# Mutating an antibody Fv against DNA gyrase subunit A

The target is DNA gyrase subunit A from Micrococcaceae, possibly a single domain: MHESELQTKQEMMILEALVQAIDRREEVFDAIGSSENLDEANLRVSQLLGVGENCGRAVLDMQARRFTRDQRQILALHLEELRSKLSRAQ

The starting Fv, numbered sequentially along each chain (H: heavy, L: light; target residues are unprefixed): VH: QVQLVQSGAEVKKPGASVKVSCKASGYTFTSYNMNWVRQAPGQGLEWMGNINPGNGNTNYNEKFKNRVTMTRDTSTSTVYMELSSLRSEDTAVYYCARSGFLGFDYWGQGTLVTVSS VL: DIVMTQSPDSLAVSLGERATINCKSSQSLYLLVNDKNYLTWYQQKPGQPPKLLIYWASTRHSGVPDRFSGSGSGTDFTLTISSLQAEDVAVYYCQNLGPENSTFGGGTKVEIK

Predicted complex (target, then binder):
């Protein structure tokens, strides 16, 4: 896989995790609120979303303002742009 | 208070397997992923994979995917890493390391595995 | 996988002088949405396991002396020891915390000149 394609794939993995977290925000915040600390929250959120712990860390670092409908749409459009870019390269 | 204690050094022949243990104490075992990282003599650190001790799910570095198996026993708060089809380049110190939110925050003392004919 | 390249491989520095360690990643570690660089530094003293030193590229872990500082963004990162002490003789590793494998740099050995 070319370096630029690898960069695109990795960015897509993170964005997919962030968009999923926004869409499942009630489950995500329940997992966070029931956790004793960030370490436990990261494992619970990662497991909930079916992602690796580094993606879970990105979810937990996400600012609350990203959860508005327009902010979600910005992330979703960026994700779709990356998907199209990867599809054209194949 | 957090402590990761690994099993002792091992000497193996090429083609054999090794199973290293890492016993955790001082924290809730199932709340943190456990990583395995190796370090060949005079070389750097190489991430091998991790395990979620709550459910047993693993994520392996592609380099080791066909030869490594990570397991855990929640009744003894112990994780295991088994590496098969050993060769001389697998000679290394093998570390377990706990995933904190900020990085690998606690490490075991290391287990030297020597592979020689 | 993201390749992490450290330079130099080894560095001899007089006590009290500045040590500078570089780390370059093959992929950007900056995530714009969070405004964070997912890069971590470890210190490994002889005969010991690594210890966490700096996270998010520039934030010192609890108990790390002020002489250690991290800087950089994207693909180029630096660890600086402003005034080398005898206890700072160690190998230093950078690590990417990207979405796939958490790969390490090759290490930089710091010795007293």
């Amino acid at each position: 896989m070319h370096e630029s394609e690898l960069q695109t794939k990795q960015e897509m993995m993170i964005l997919e995790a962030l968009v999923q977290a926004i869409d499942r925000r009630e489950e995500v915040f329940d997992a966070i609120g029931s956790s004793e600390n960030l370490d436990e929250a990261n494992l619970r959120v990662s497991q909930l979303l079916g992602v690796g712990e580094n993606c879970g860390r990105a979810v937990l670092d996400m600012q609350a303002r990203r959860f508005t409908r327009d902010q979600r749409q910005i992330l979703a459009l960026h994700l779709e742009e990356l998907r199209s870019k990867l599809s054209r390269a194949q | 208070q957090v402590q990761l204690v690994q099993s002792g050094a091992e000497v193996k022949k090429p083609g054999a397997s090794v199973k290293v243990s890492c016993k955790a104490s001082g924290y809730t075992f199932t709340s943190y992923n456990m990583n395995w990282v190796r370090q060949a003599p005079g070389q750097g650190l190489e991430w091998m994979g991790n395990i979620n001790p709550g459910n047993g799910n693993t994520n392996y570095n592609e380099k080791f995917k066909n030869r490594v198996t990570m397991t855990r026993d929640t009744s003894t708060s112990t994780v295991y890493m088994e590496l098969s089809s050993l060769r001389s380049e697998d000679t290394a110190v093998y570390y377990c390391a706990r995933s904190g939110f900020l990085g690998f925050d606690y490490w075991g003392q290391g287990t030297l595995v020597t592979v020689s004919s | 996988d993201i390749v992490m390249t450290q330079s130099p491989d080894s560095l001899a520095v007089s006590l009290g002088e500045r040590a500078t360690i570089n780390c370059k990643s093959s992929q950007s570690l900056y995530l714009l949405v969070n405004d964070k660089n997912y890069l971590t530094w470890y210190q490994q003293k002889p005969g010991q396991p690594p210890k966490l030193l700096i996270y998010w590229a520039s934030t010192r872990h609890s108990g790390v002396p002020d002489r250690f500082s991290g800087s950089g963004s994207g693909t180029d990162f630096t660890l600086t020891i402003s005034s080398l002490q005898a206890e700072d003789v160690a190998v230093y590793y950078c690590q990417n915390l990207g979405p796939e494998n958490s790969t390490f740099g090759g290490g930089t050995k710091v010795e007293i000149k």

All structures and binding effects are computed predictions, not measurements.

## Round 1: L:Y38R

Problem: If the starting baseline acquires L:Y38R, which way does binding move?

Solution: Sharply downward, the model predicts. In CDR-L1, L:Y38 rests against R57 and D61 and hydrogen-bonds to D61. Arginine yields no reliable complex, perhaps because it removes the ring and puts positive charge beside R57. The baseline stands.

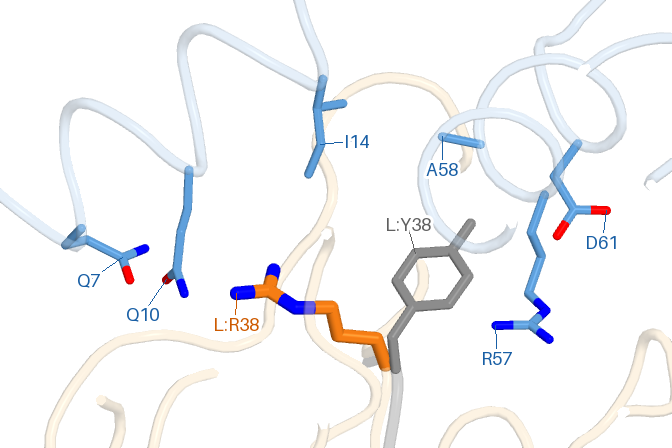
L:Y38R near R57, A58 and D61, with the old side chain gray, the new one orange and target residues blue. Throughout, dashed lines are the polar contacts of just the one model drawn; the text counts only contacts that most of the models share.

## Round 2: H:F101K and L:Y38K

Problem: What are these lysines likely to do to binding?

Solution: Greatly diminish it, by prediction, so both are dropped. H:F101 in CDR-H3 lies against L38, D39, N42, R57 and L60. The variant cannot be placed confidently. Losing both rings around R57 may be responsible, but their effects cannot be separated.

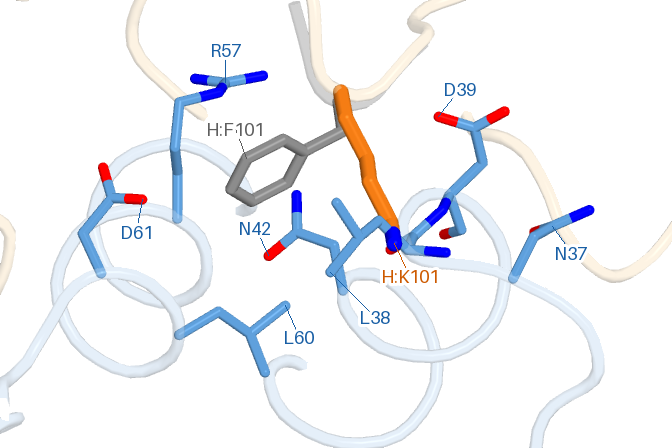
H:F101K overlaid on the earlier pose, near L38, D39, R57 and L60.

## Round 3: H:T30I and H:R98Y

Problem: True or false: this pair would favor binding.

Solution: False; predicted binding falls steeply, and the baseline stays. H:T30 in CDR-H1 only grazes L43, as H:R98 in CDR-H3 does D39. Such faint contacts do not explain why the variant lacks a dependable pose.

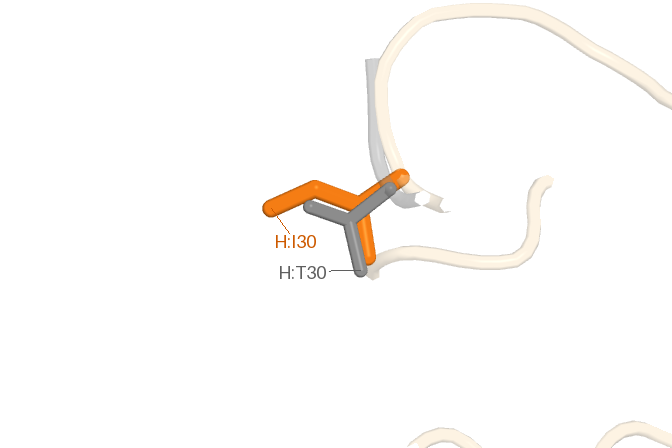
H:T30I overlaid on the earlier pose, with no target residue close enough to draw.

## Round 4: L:P99T

Problem: With L:P99T added, which way does binding move?

Solution: Upward, the model predicts, and the mutation is kept. The CDR-L3 proline touches Q10, M13 and I14, whereas threonine retains only Q10. Elsewhere, the L:L97 backbone gains a hydrogen bond to R57, H:N33 packs against E53, and L:E100 shifts from M13 to G52, although H:Y32 loses its bond to D39. Removing proline may let the loop settle better.

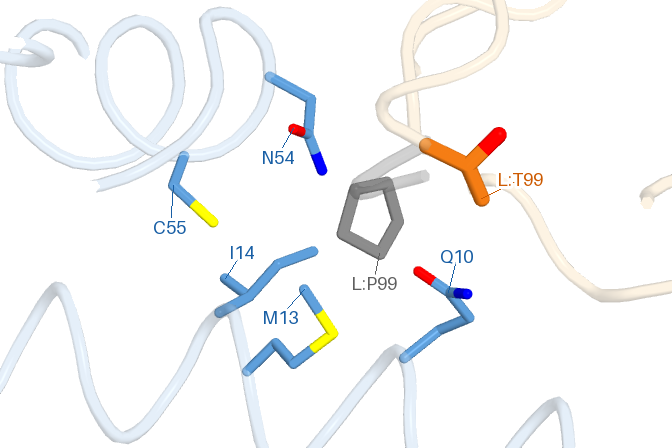
L:P99T beside Q10, M13 and I14.

## Round 5: L:V33N and L:G98R

Problem: What is this pair likely to do to binding?

Solution: Diminish it, as modelled, so neither is kept. In CDR-L1, L:N33 retains L18, L75 and the backbone bond to R66 but stops packing against R66. L:R98 in CDR-L3 reaches I14, while L:Q27 loses contacts with L6 and Q7. A polar amide may suit the leucines poorly, though the arginine could also be responsible.

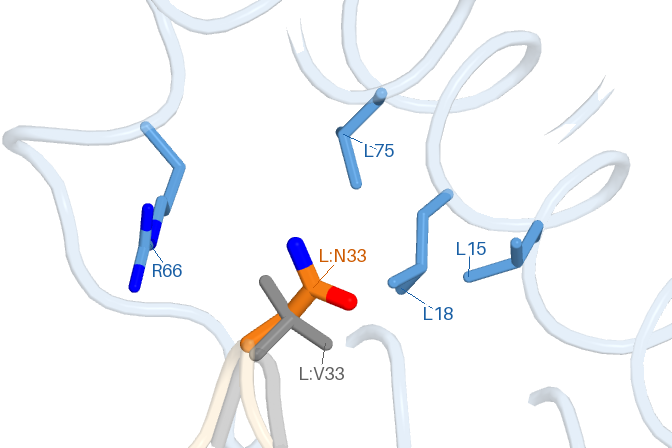
L:V33N among L15, L18, R66 and L75.

## Round 6: H:S99D and L:Y38N

Problem: True or false: these mutations would favor binding.

Solution: False; expected binding is far weaker, and both are discarded. H:S99 in CDR-H3 hydrogen-bonds to E53, and L:Y38 to D61. No trustworthy pose emerges afterward. Aspartate may repel E53, and asparagine may be too short to replace tyrosine.

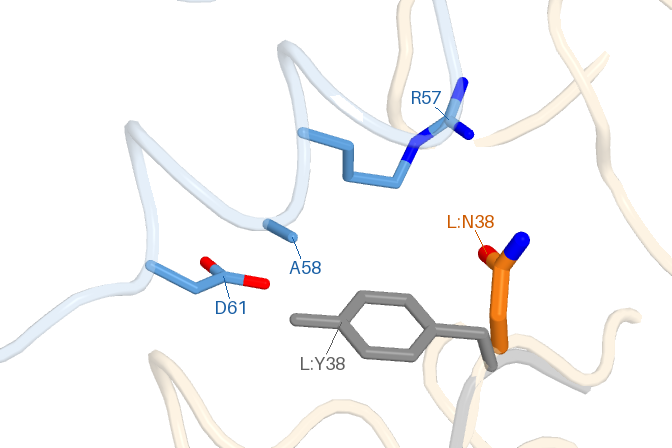
L:Y38N overlaid on the earlier pose, near R57, A58 and D61.

## Round 7: H:T58A and L:G98Y

Problem: If the baseline acquires both, where does binding go?

Solution: Upward, by prediction, and both carry forward. L:Y98 preserves glycine's backbone bond to N54 and adds packing against Q10 and I14. The CDR-H2 position H:58 has no lasting target contact either way. The ring's coverage of the helix is the likelier cause, though it is not tested alone.

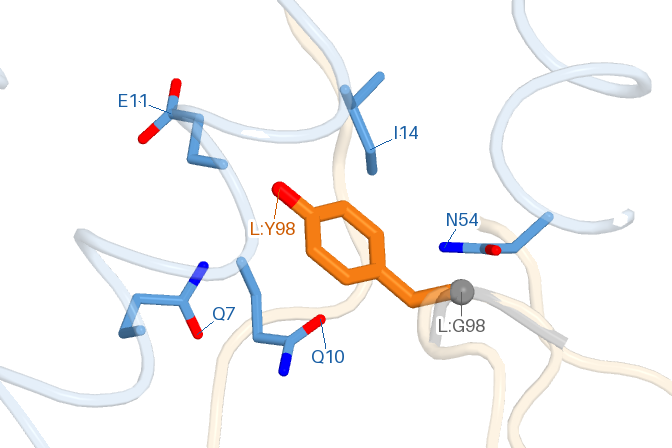
L:G98Y beside Q10, I14 and N54.

## Round 8: H:D105S and L:L32S

Problem: What are these serines likely to do to binding?

Solution: Enhance it, the model predicts, so both join the baseline. H:D105 in CDR-H3 sits near the similarly negative D39, and serine plausibly relieves that repulsion. In CDR-L1, L:S32 brushes R66, where leucine makes no stable contact. H:Y32 also gains E40, H:N33 gains L43, and H:F101 trades packing on D39 for D61. Neither mutation can take sole credit.

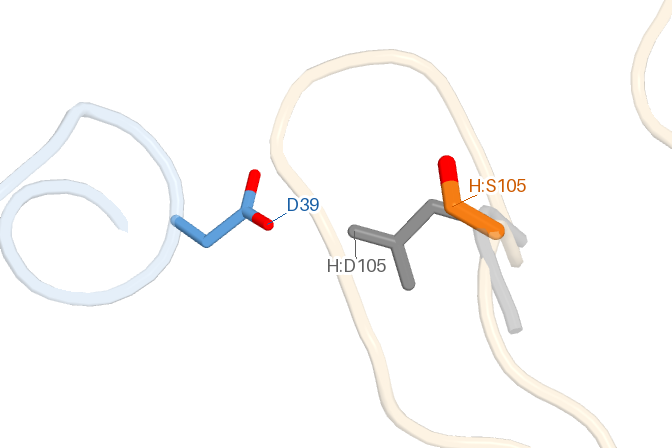
H:D105S near D39.

## Round 9: L:N34M and L:E100Q

Problem: True or false: this pair would favor binding.

Solution: False; it disfavors binding in the model and is dropped. L:N34 in CDR-L1 hydrogen-bonds to the A58 backbone. Methionine keeps the D61 contact and adds L18 and M62, but forfeits that bond. L:Q100 touches G52 just as glutamate does. The lost bond may outweigh the extra packing, although the charge change could contribute.

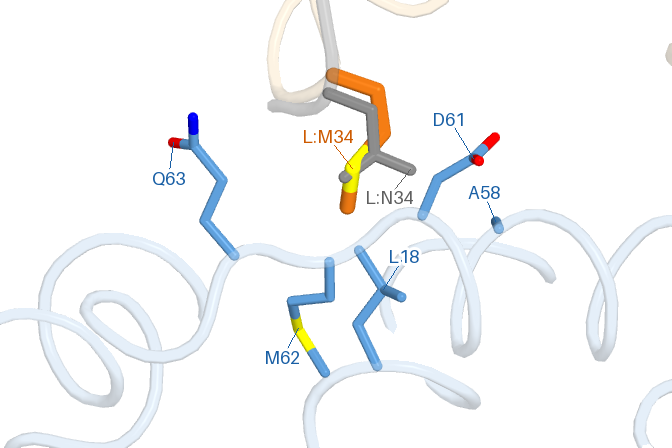
L:N34M near L18, A58, D61 and M62.

## Round 10: H:N55K and L:S28T

Problem: With both added, which way does binding move?

Solution: Probably nowhere; the prediction stays about flat, and the baseline holds. H:K55 in CDR-H2 and L:T28 in CDR-L1 turn glancing contacts with Q47 and Q7, respectively, into packing. L:K36 loses its salt bridge to D61, so gains and losses may cancel.

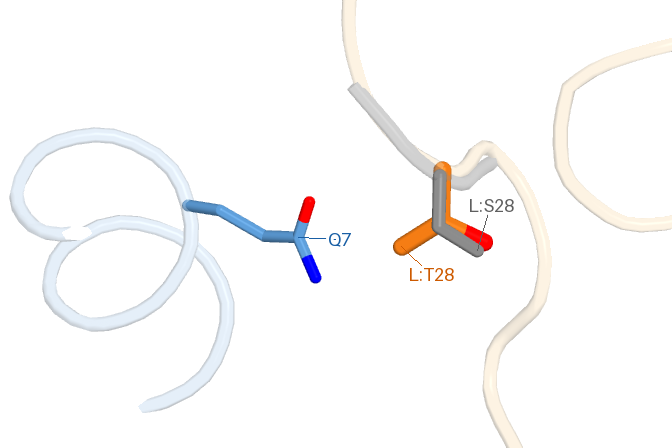
L:S28T beside Q7.

## Round 11: L:L31W and L:T99L

Problem: What is this pair likely to do to binding?

Solution: Weaken it greatly, as computed, so it is rejected. L:L31 in CDR-L1 touches I14, and tryptophan extends to E11, L15 and L18. L:L99 still meets Q10. However, L:Q27 loses its L6 contact and Q7 backbone bond, and the L:K36 salt bridge breaks. Added bulk at either site may displace neighboring contacts.

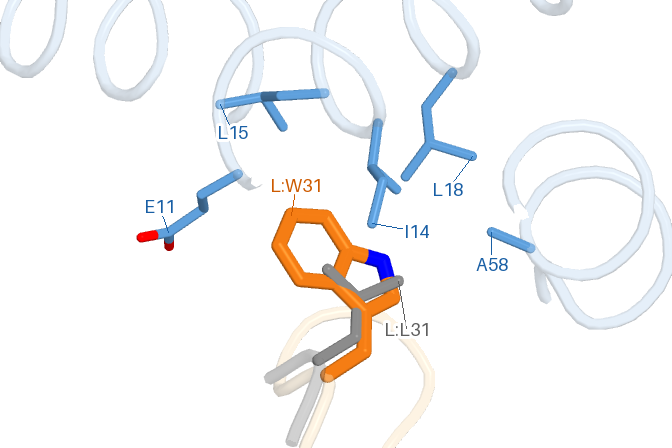
L:L31W against E11, I14, L15 and L18.

## Round 12: H:N52K

Problem: True or false: H:N52K would favor binding.

Solution: False; predicted binding is essentially unaffected, and asparagine stays. Its hydrogen bond from CDR-H2 to Q47 gives way to a marginal lysine contact. D61 gains a hydrogen bond from L:W56 while losing the L:K36 salt bridge. The Q47 bond appears dispensable.

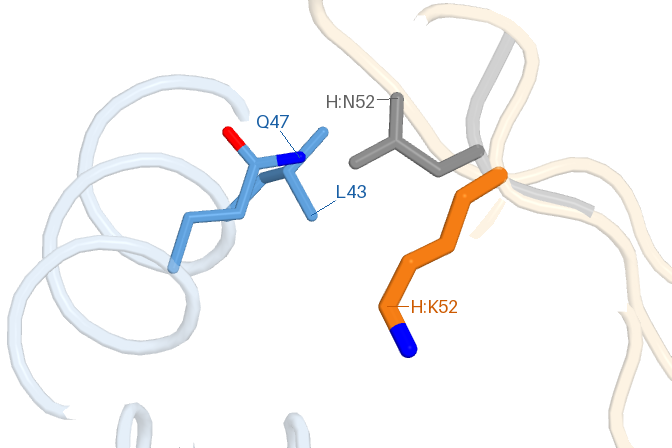
H:N52K near L43 and Q47.

## Round 13: H:S31N and H:F101N

Problem: If the baseline takes both asparagines, where does binding go?

Solution: Probably nowhere, by prediction, and neither is adopted. H:N31 in CDR-H1 adds a hydrogen bond to E40. H:N101 gives up packing against R57, L60 and D61, but keeps L38 and the backbone bonds to D39 and R57, and gains a bond to N42. D61 again trades the L:K36 bridge for an L:W56 bond. New polar contacts may offset the missing ring.

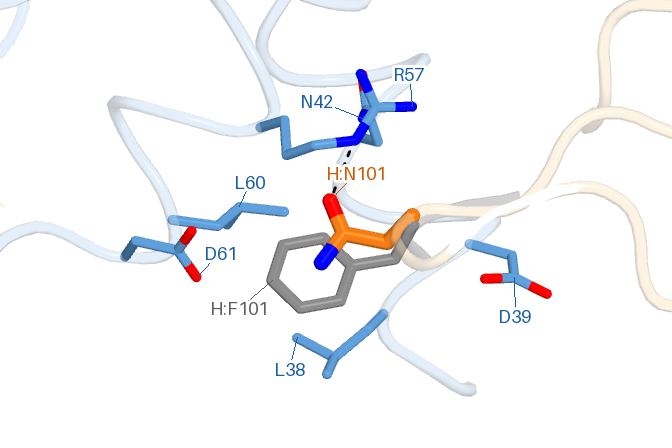
H:F101N among L38, D39, N42, R57 and L60.

## Round 14: H:S99G

Problem: What is H:S99G likely to do to binding?

Solution: Next to nothing, the model suggests, so serine remains. Glycine loses the hydrogen bond to E53 and only skims D39, implying that this bond contributes little.

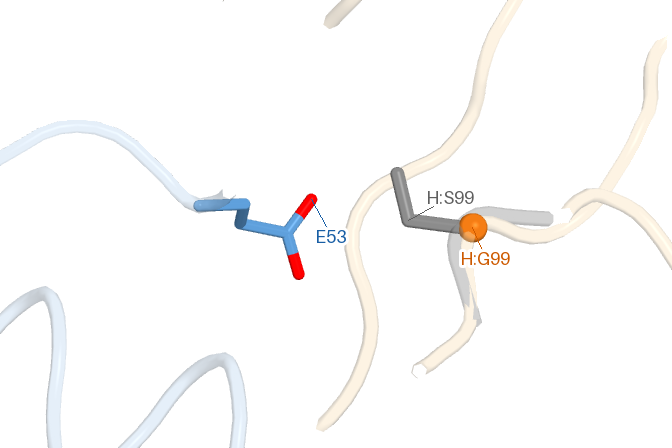
H:S99G near E53.

## Round 15: H:N33I and L:Y98W

Problem: True or false: these mutations would favor binding.

Solution: False; expected binding is about level, and the baseline is unchanged. H:I33 in CDR-H1 still packs against L43 and E53 but loses the E53 hydrogen bond. L:W98 keeps tyrosine's contacts, adding E11 and a backbone bond to Q10. L:S28 gains a backbone bond to Q7, while L:Q27 loses contacts with L6 and Q7. These exchanges may balance.

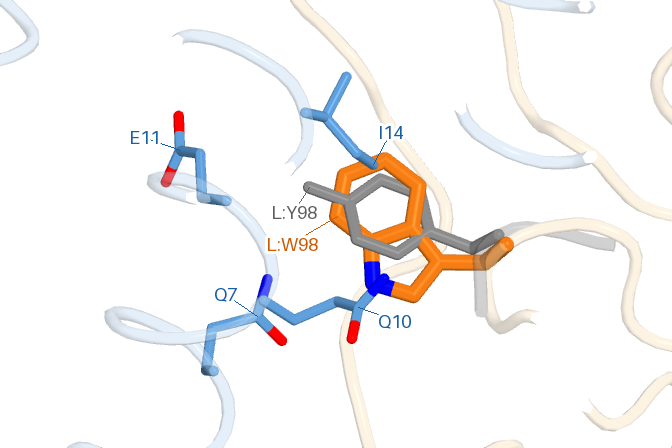
L:Y98W beside Q7, Q10, E11 and I14.

## What the target wants

The best design, predicted to bind far better than the start, carries H:T58A, H:D105S, L:L32S, L:G98Y and L:P99T: VH: QVQLVQSGAEVKKPGASVKVSCKASGYTFTSYNMNWVRQAPGQGLEWMGNINPGNGNANYNEKFKNRVTMTRDTSTSTVYMELSSLRSEDTAVYYCARSGFLGFSYWGQGTLVTVSS VL: DIVMTQSPDSLAVSLGERATINCKSSQSLYLSVNDKNYLTWYQQKPGQPPKLLIYWASTRHSGVPDRFSGSGSGTDFTLTISSLQAEDVAVYYCQNLYTENSTFGGGTKVEIK

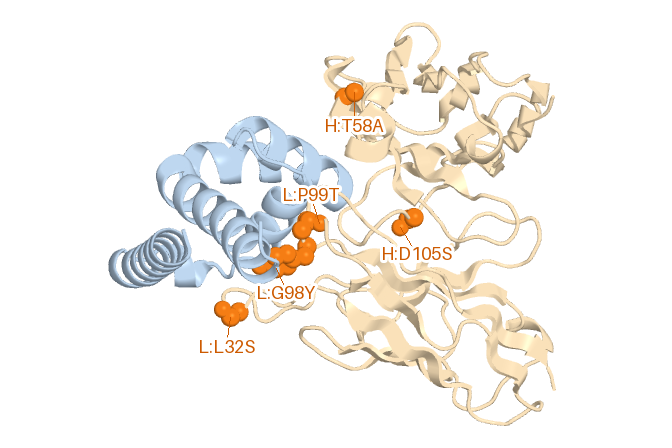
The final complex, with the target pale blue, the binder pale orange and mutated side chains as orange spheres.

Around R57, A58 and D61, the predictions favor tyrosine at L:38, a hydrogen-bonding amide at L:34, and backbone bonds from H:G100 and H:F101. Along the Q10–L18 helix, they favor an aromatic ring at L:98, threonine over proline at L:99, and modest hydrophobic residues at L:31 and L:33. Near D39, they favor neutral serine at H:105 and keeping H:R98, which forms a salt bridge with D39 in the final design.

They disfavor replacing L:Y38, placing acids near D39 or E53, and enlarging L:31 and L:99 together. H:52 and H:99 each tolerate losing a hydrogen bond. Most of these preferences come from paired mutations, so they remain inferences about individual positions.